# Minibinder mutations against methylmalonyl-CoA epimerase

An isoleucine on a loop of methylmalonyl-CoA epimerase meets the sheet of a 94-residue minibinder, in a site that mixes hydrophobic side chains, glycine-rich loops and charged residues. Every structure and binding effect described here is computed, not measured.

Target sequence: MIKKVHHIAVVVKDLDEALQLYDNLFGAKPSKIETLPEQGVKAALLPMAEGGEIELLEPIDPQGGVAKFLESKGEGIHHVCLETDNVDQELCTLADKGVQLIDKQGRPGLAGKVGFVHPKSTKGVLFELAQKV

Starting binder: SEEIRAVMIEVARRINRMMDEGKSSQEIFDAVAAYAREALKDLDVEIEAELEEDEEDPDYSVYRFTVRSDEGIYRLANARGYTIFSNSNGSISR

That isoleucine is target Ile102. The binder's strands cover it along with target Phe69, Phe116 and Leu126, while its first helix runs past target Glu38, Asp61, Gln63 and Lys68. Each variant is made from, and compared with, the best design so far, called the reference. Residues belong to the binder unless marked as the target's.

Variant 1. Aspartate goes in place of Arg80, glutamine in place of Ile84 and histidine in place of Ser93. Arg80 has no steady contact, Ile84 rests on target Phe116, and Ser93 grazes target Gln39. The prediction flags binding as probably indistinguishable from the reference, which stays. Gln84 keeps the packing and hydrogen-bonds to target Arg107, so a neutral polar residue seems tolerable here.

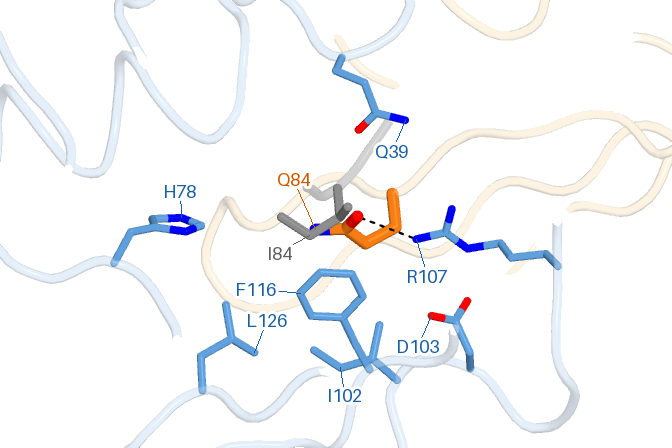
Glutamine (orange) in place of Ile84 (gray), with target residues in blue, including Ile102, Arg107 and Phe116. Only one of the repeated predictions is pictured each time, with dashes for its possible hydrogen bonds; only those that persist from model to model count as bonds in the text.

Variant 2. Leucine goes in place of Arg5, which forms a salt bridge with target Glu38, and proline in place of Val62, which lightly touches target Gln100 to Ile102 and His118. The predicted binding outlook is likely negative. The binder cannot be placed reliably, so its contacts are unknown. Proline lacks a backbone NH and may disturb the second strand, though losing the arginine could also matter.

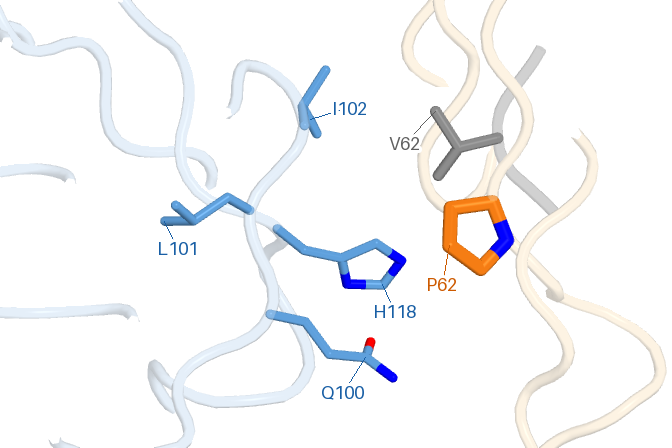
Proline in place of Val62, with target Gln100, Leu101, Ile102 and His118.

Variant 3. Threonine goes in place of Ser93, which grazes target Gln39 from the last strand. Bearing this mutation, the binder is predicted to bind with about unchanged strength, and the reference stays. Thr93 has no steady contact, so its extra methyl group probably finds little to do.

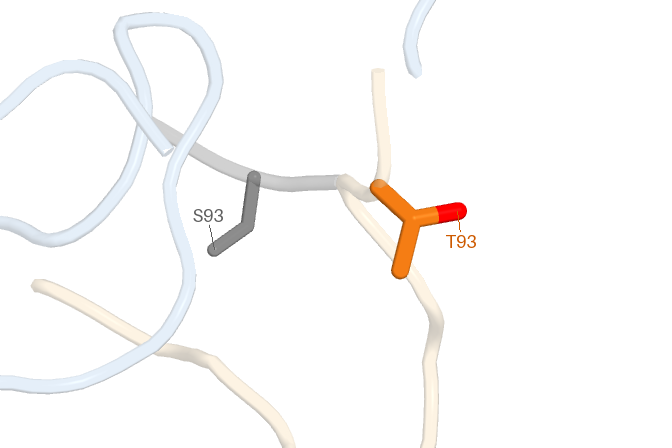
Threonine in place of Ser93, with the old binder overlaid on the new pose and no target residue near enough to draw.

Variant 4. Isoleucine goes in place of Ala79, a third-strand residue lying against target Ile102. On this prediction, the mutation would make binding stronger, and the variant becomes the reference. Ile79 reaches both target Ile102 and His118, while Ile84 gains contact with target Ile102 and Tyr82 with target His78. The larger hydrophobic side chain probably fills space that alanine leaves open.

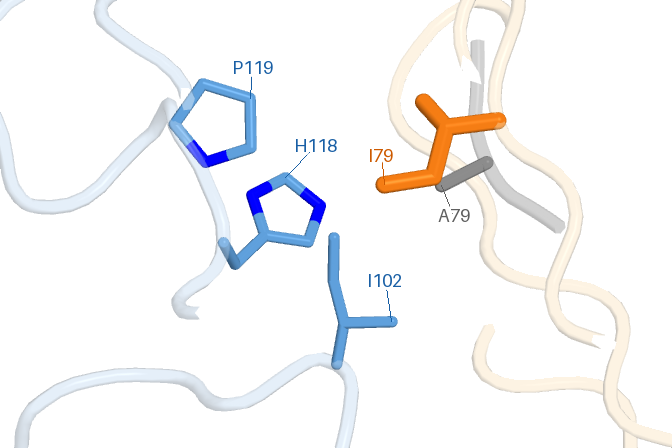
Isoleucine in place of Ala79, with target Ile102, His118 and Pro119.

Variant 5. Valine goes in place of Ile28, histidine in place of Arg64 and serine in place of Thr83. Ile28 has no steady contact, and Thr83 brushes target Gly65. Arg64 hydrogen-bonds to the backbone of target Leu101 and Ile102, close to the positive target Lys104. Modelled in the complex, this variant is seemingly a stronger binder, and all three mutations carry forward. His64 lies against target Ile102, and Ser83 hydrogen-bonds to the backbone of target Gly65. Relief of charge repulsion may help, but no mutation is isolated.

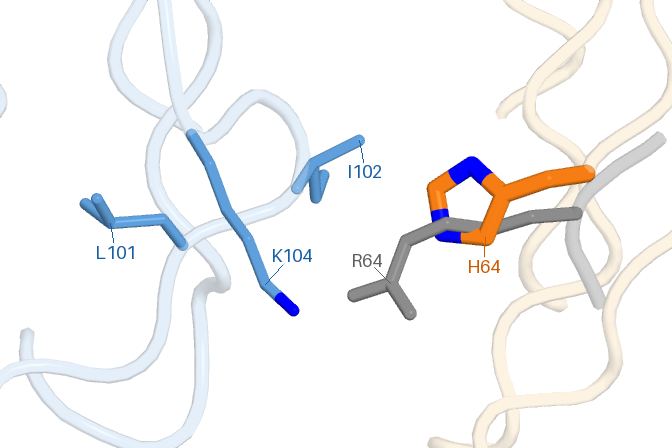
Histidine in place of Arg64, with target Leu101, Ile102 and Lys104.

Variant 6. Arginine goes in place of Ile9, tryptophan in place of Arg80 and threonine in place of Tyr82. Ile9 touches target Glu38, and Arg80 target Lys68. Tyr82 sits among target Phe69, His78 and Leu126 and hydrogen-bonds to target Lys73. Provided these mutations are present, the binder's hold is expected to loosen greatly. Arg9 adds a salt bridge and Trp80 takes over target Phe69 and Leu126, but Gly81 loses its backbone hydrogen bond to target His78. These gains may be poor substitutes for the ring at position 82.

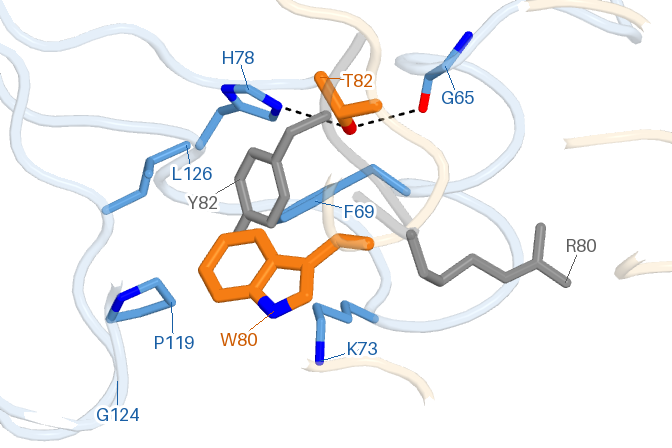
Threonine in place of Tyr82 and tryptophan in place of Arg80, with target Phe69, Lys73, His78 and Leu126.

Variant 7. Asparagine goes in place of Asp20, threonine in place of Tyr60 and glutamine in place of Tyr82. Asp20 pairs with target Lys68, Tyr60 lies on target His118 and Lys120, and Tyr82 on target Phe69, His78 and Leu126. The prediction flags binding as probably far looser than the reference. No dependable pose emerges. Removing two aromatic rings and a charge together plausibly strips away too much support.

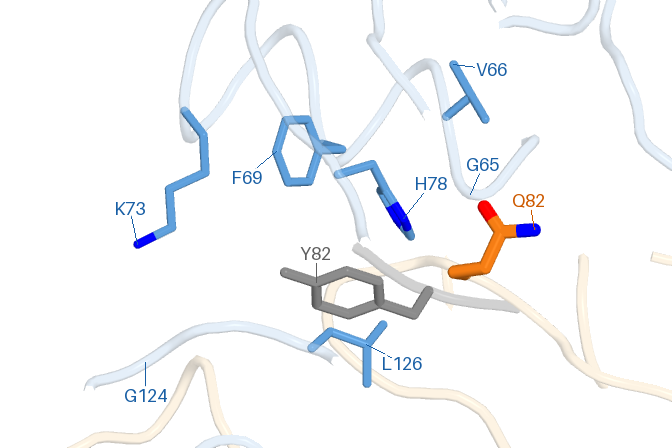
Glutamine in place of Tyr82, with target Phe69, Lys73, His78 and Leu126.

Variant 8. Lysine goes in place of Ala77, which just reaches target Ile102 and Arg107 from the third strand. The computed binding outlook is likely very negative. The binder's placement becomes uncertain, but a long, positive side chain probably fits poorly between a hydrophobic residue and an arginine.

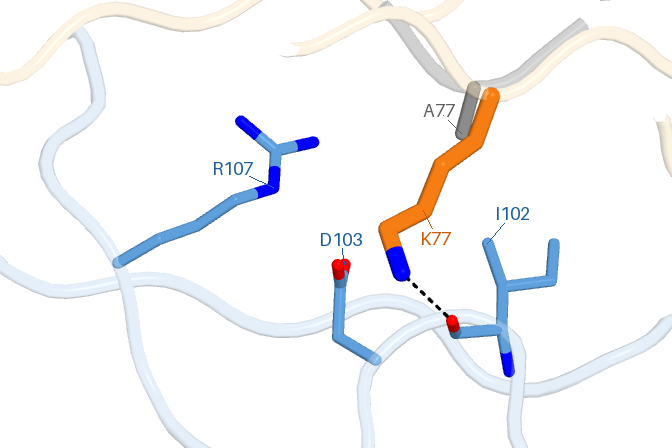
Lysine in place of Ala77, with target Ile102, Asp103 and Arg107.

Variant 9. Phenylalanine goes in place of Asn16, glycine in place of Tyr60 and threonine in place of His64. Asn16 hydrogen-bonds to the backbone of target Gln63, Tyr60 covers target His118 and Lys120, and His64 touches target Ile102. Bearing these mutations, the binder is predicted to bind far less strongly. Phe16 meets target Gly65 and Lys68 without the hydrogen bond, Gly60 keeps only a backbone bond to target His118, and Thr64 has no steady contact. Any of these losses could contribute.

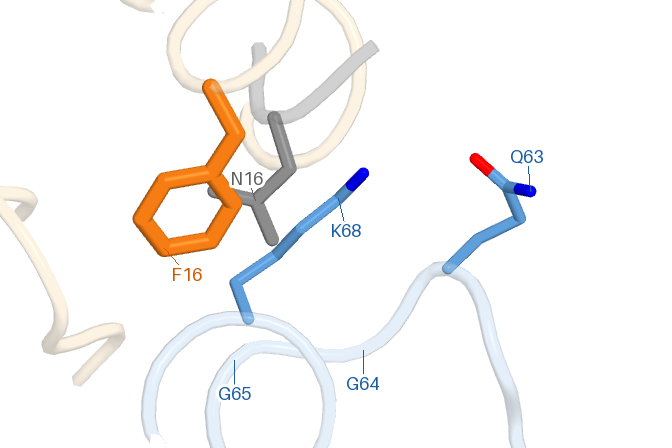
Phenylalanine in place of Asn16, with target Gln63, Gly64, Gly65 and Lys68.

Variant 10. Tryptophan goes in place of both Tyr60 and Gly90, and glutamine in place of Gly81. Tyr60 covers target His118 and Lys120, Gly90 skims target Gly109 and Leu110, and the Gly81 backbone hydrogen-bonds to target His78. On this prediction, the mutations would make binding much weaker. Trp60 meets target His118 and Pro119, Gln81 target Phe69 and Ser72, and Trp90 target Glu38, Gln39 and Leu110. The added bulk may unseat the sheet, since the bond to target His78 disappears and His64 leaves target Ile102.

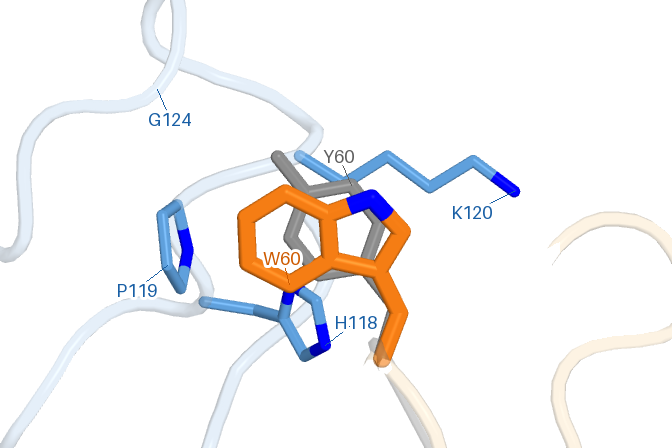
Tryptophan in place of Tyr60, with target His118, Pro119 and Lys120.

Variant 11. Valine goes in place of Asn78, which has no steady contact, and asparagine in place of Ser93, which grazes target Gln39. Modelled with the target, the variant is seemingly a stronger binder, and it becomes the reference. Neither new residue holds a contact, although Arg75 regains a backbone hydrogen bond to target Arg107. Valine favors strands and might steady the sheet, but the contacts offer no direct explanation.

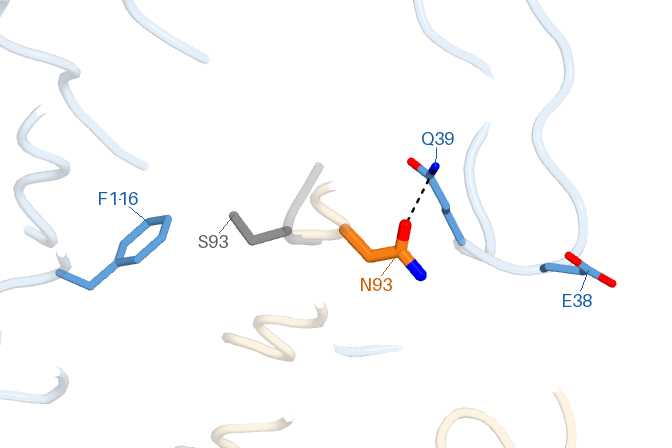
Asparagine in place of Ser93, with target Glu38, Gln39 and Phe116.

Variant 12. Valine goes in place of Asn16, which bonds to the backbone of target Gln63 and touches target Lys68, and leucine in place of Gly90, which skims target Pro108 and Gly109. Provided both are present, the binder's hold is expected to loosen sharply. Val16 still touches target Lys68 and Leu90 rests on target Pro108, but positions 16 and 17 both lose their hydrogen bonds to target Gln63. A less secure helix or crowding at position 90 could be responsible.

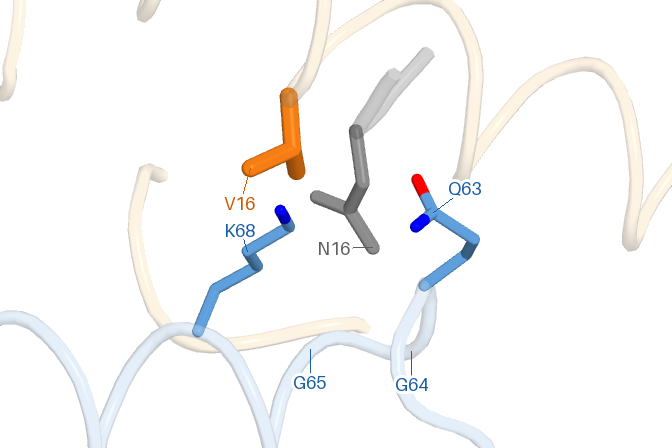
Valine in place of Asn16, with target Gln63, Gly64, Gly65 and Lys68.

Variant 13. Alanine goes in place of Ser83, which in this reference only brushes target Gly65. The prediction flags binding as probably looser than the reference. Ala83 has no steady contact, and hydrogen bonds from Arg17 to target Gln63 and from Tyr82 to target Lys73 disappear. The serine hydroxyl may help position the surrounding interface.

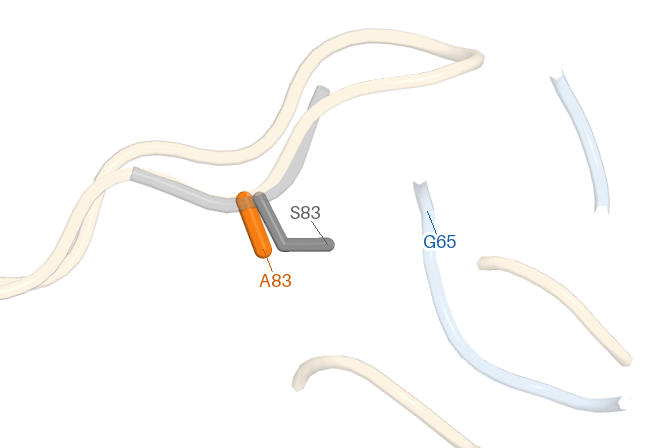
Alanine in place of Ser83, with target Gly65.

Variant 14. Alanine goes in place of His64, which lies against target Ile102 from the second strand. The predicted binding outlook is likely strongly negative. Ala64 makes no lasting contact, and backbone hydrogen bonds from Arg17 and Arg75 are lost too. This position seems to need enough reach to meet target Ile102, which threonine also lacks.

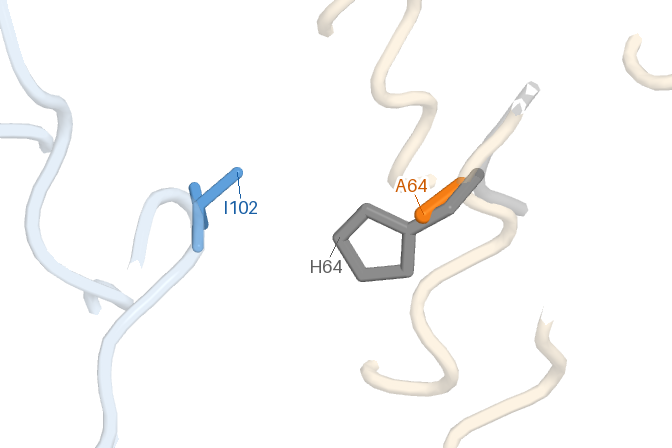
Alanine in place of His64, with target Ile102.

Variant 15. Aspartate goes in place of Ile84, and tyrosine in place of both Phe85 and Gly90. Ile84 nestles against target Ile102, Phe116 and Leu126, while the other two skim the target's Arg107 to Gly109 loop. Bearing these mutations, the binder is predicted to bind much less strongly. It shifts position: Asp84 bonds to the backbone of target Gly65, Tyr90 meets target Leu36, Gln39 and Leu110, and His64 leaves target Ile102. A charge facing the hydrophobic patch is a plausible cause, as is bulk at position 90.

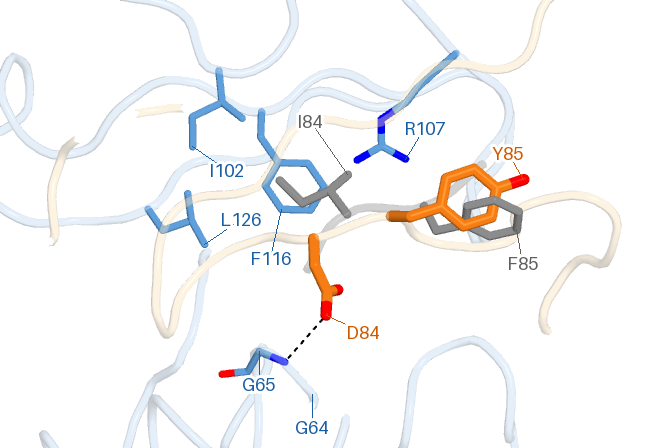
Aspartate in place of Ile84 and tyrosine in place of Phe85, with target Gly65, Ile102, Arg107 and Phe116.

Variant 16. Tyrosine goes in place of Arg5, the first-helix partner in a salt bridge with target Glu38. On this prediction, binding would be essentially no different, so the reference stays. Tyr5 lies against the same glutamate and hydrogen-bonds to it, apparently a fair exchange for the charge pair.

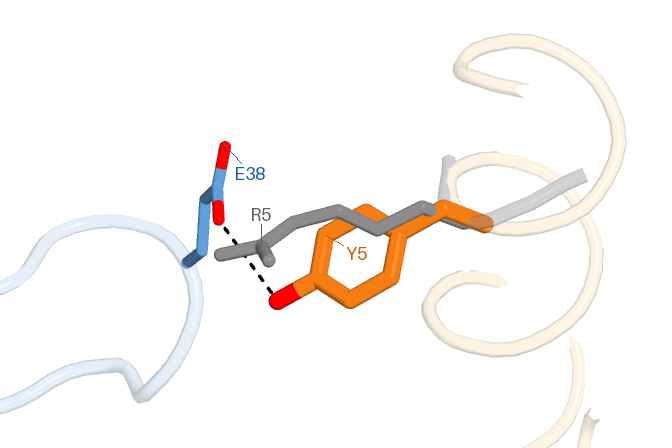
Tyrosine in place of Arg5, with target Glu38.

Variant 17. Lysine goes in place of Ile9, glutamine in place of Ala12 and serine in place of Asp20. Along the first helix, these residues respectively touch target Glu38, graze target Gln63 and pair with target Lys68. The modelled variant is seemingly a weaker binder. Lys9 bonds to the backbone of target Pro37, Gln12 makes only glancing contacts, and Ser20 hydrogen-bonds to target Lys68. Loss of the salt bridges at positions 5 and 20 may outweigh these additions.

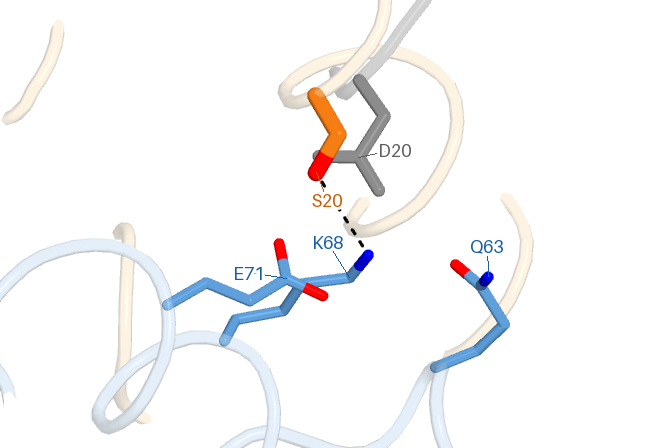
Serine in place of Asp20, with target Gln63, Lys68 and Glu71.

Variant 18. Leucine goes in place of Met18 in the first helix, lysine in place of Arg68 in the second strand, and glutamate in place of Gly72 in a loop. None of the old residues steadily touches the target. Provided all three mutations are present, the binder's hold is expected to tighten, and they carry forward. The new residues make no steady contact either, and Ile84 loses a backbone bond to target Arg107, so the contacts do not explain the gain.

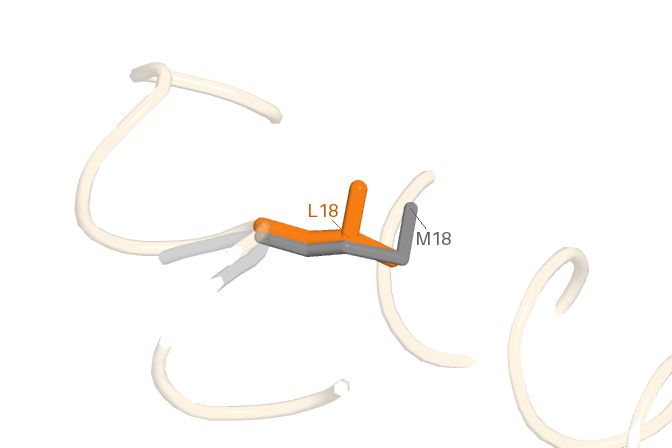
Leucine in place of Met18, with no target residue near enough to draw.

Variant 19. Phenylalanine goes in place of Ala12, which grazes target Gln63, and lysine in place of Arg75, which lies along target Arg107 and makes a backbone hydrogen bond to it. The prediction flags binding as probably looser than the reference. Phe12 presses on target Gly64, and Lys75 keeps the old contacts but brings its charge near target Arg107. Either repulsion or crowding could account for the decline.

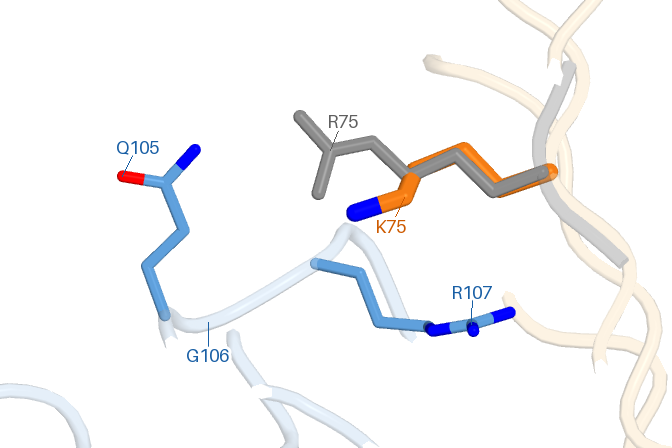
Lysine in place of Arg75, with target Gln105, Gly106 and Arg107.

The best design overall is variant 18, predicted to bind far better than the start. It combines Leu18, Val28, His64, Lys68, Glu72, Val78, Ile79, Ser83 and Asn93.

Final binder: SEEIRAVMIEVARRINRLMDEGKSSQEVFDAVAAYAREALKDLDVEIEAELEEDEEDPDYSVYHFTVKSDEEIYRLAVIRGYSIFSNSNGSINR

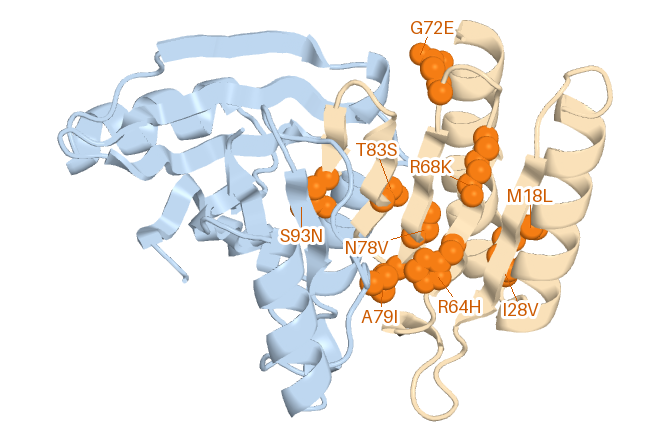
The final complex, with the target pale blue, the binder pale orange and side chains that differ from the start as orange spheres.

The predictions favor a sheet that closes around target Ile102, with isoleucine at 79, histidine at 64 and a small residue, alanine, at 77. Single mutations support each of these, as well as serine at 83. Evidence from combined mutations points to an uncharged residue at 84 against target Phe116, tyrosine at 82 against target Phe69, His78 and Leu126, and tyrosine at 60 against target His118 and Lys120.

On the helix, the favored designs keep Asn16 for the backbone of target Gln63 and Asp20 for target Lys68, while either arginine or tyrosine at 5 serves target Glu38. In the final model, Asn93 reaches target Phe116 and Arg94 pairs with target Glu55, though no variant tests those contacts. Positions away from the interface also merit exploring.

The predictions disfavor lysine at 77 and alanine at 64 or 83. Less certainly, because the mutations come in groups, they disfavor proline at 62, aspartate at 84, loss of either interface tyrosine, and bulky replacements for Gly81 or Gly90. Here, new contacts seldom make up for disturbing the existing packing and backbone hydrogen bonds.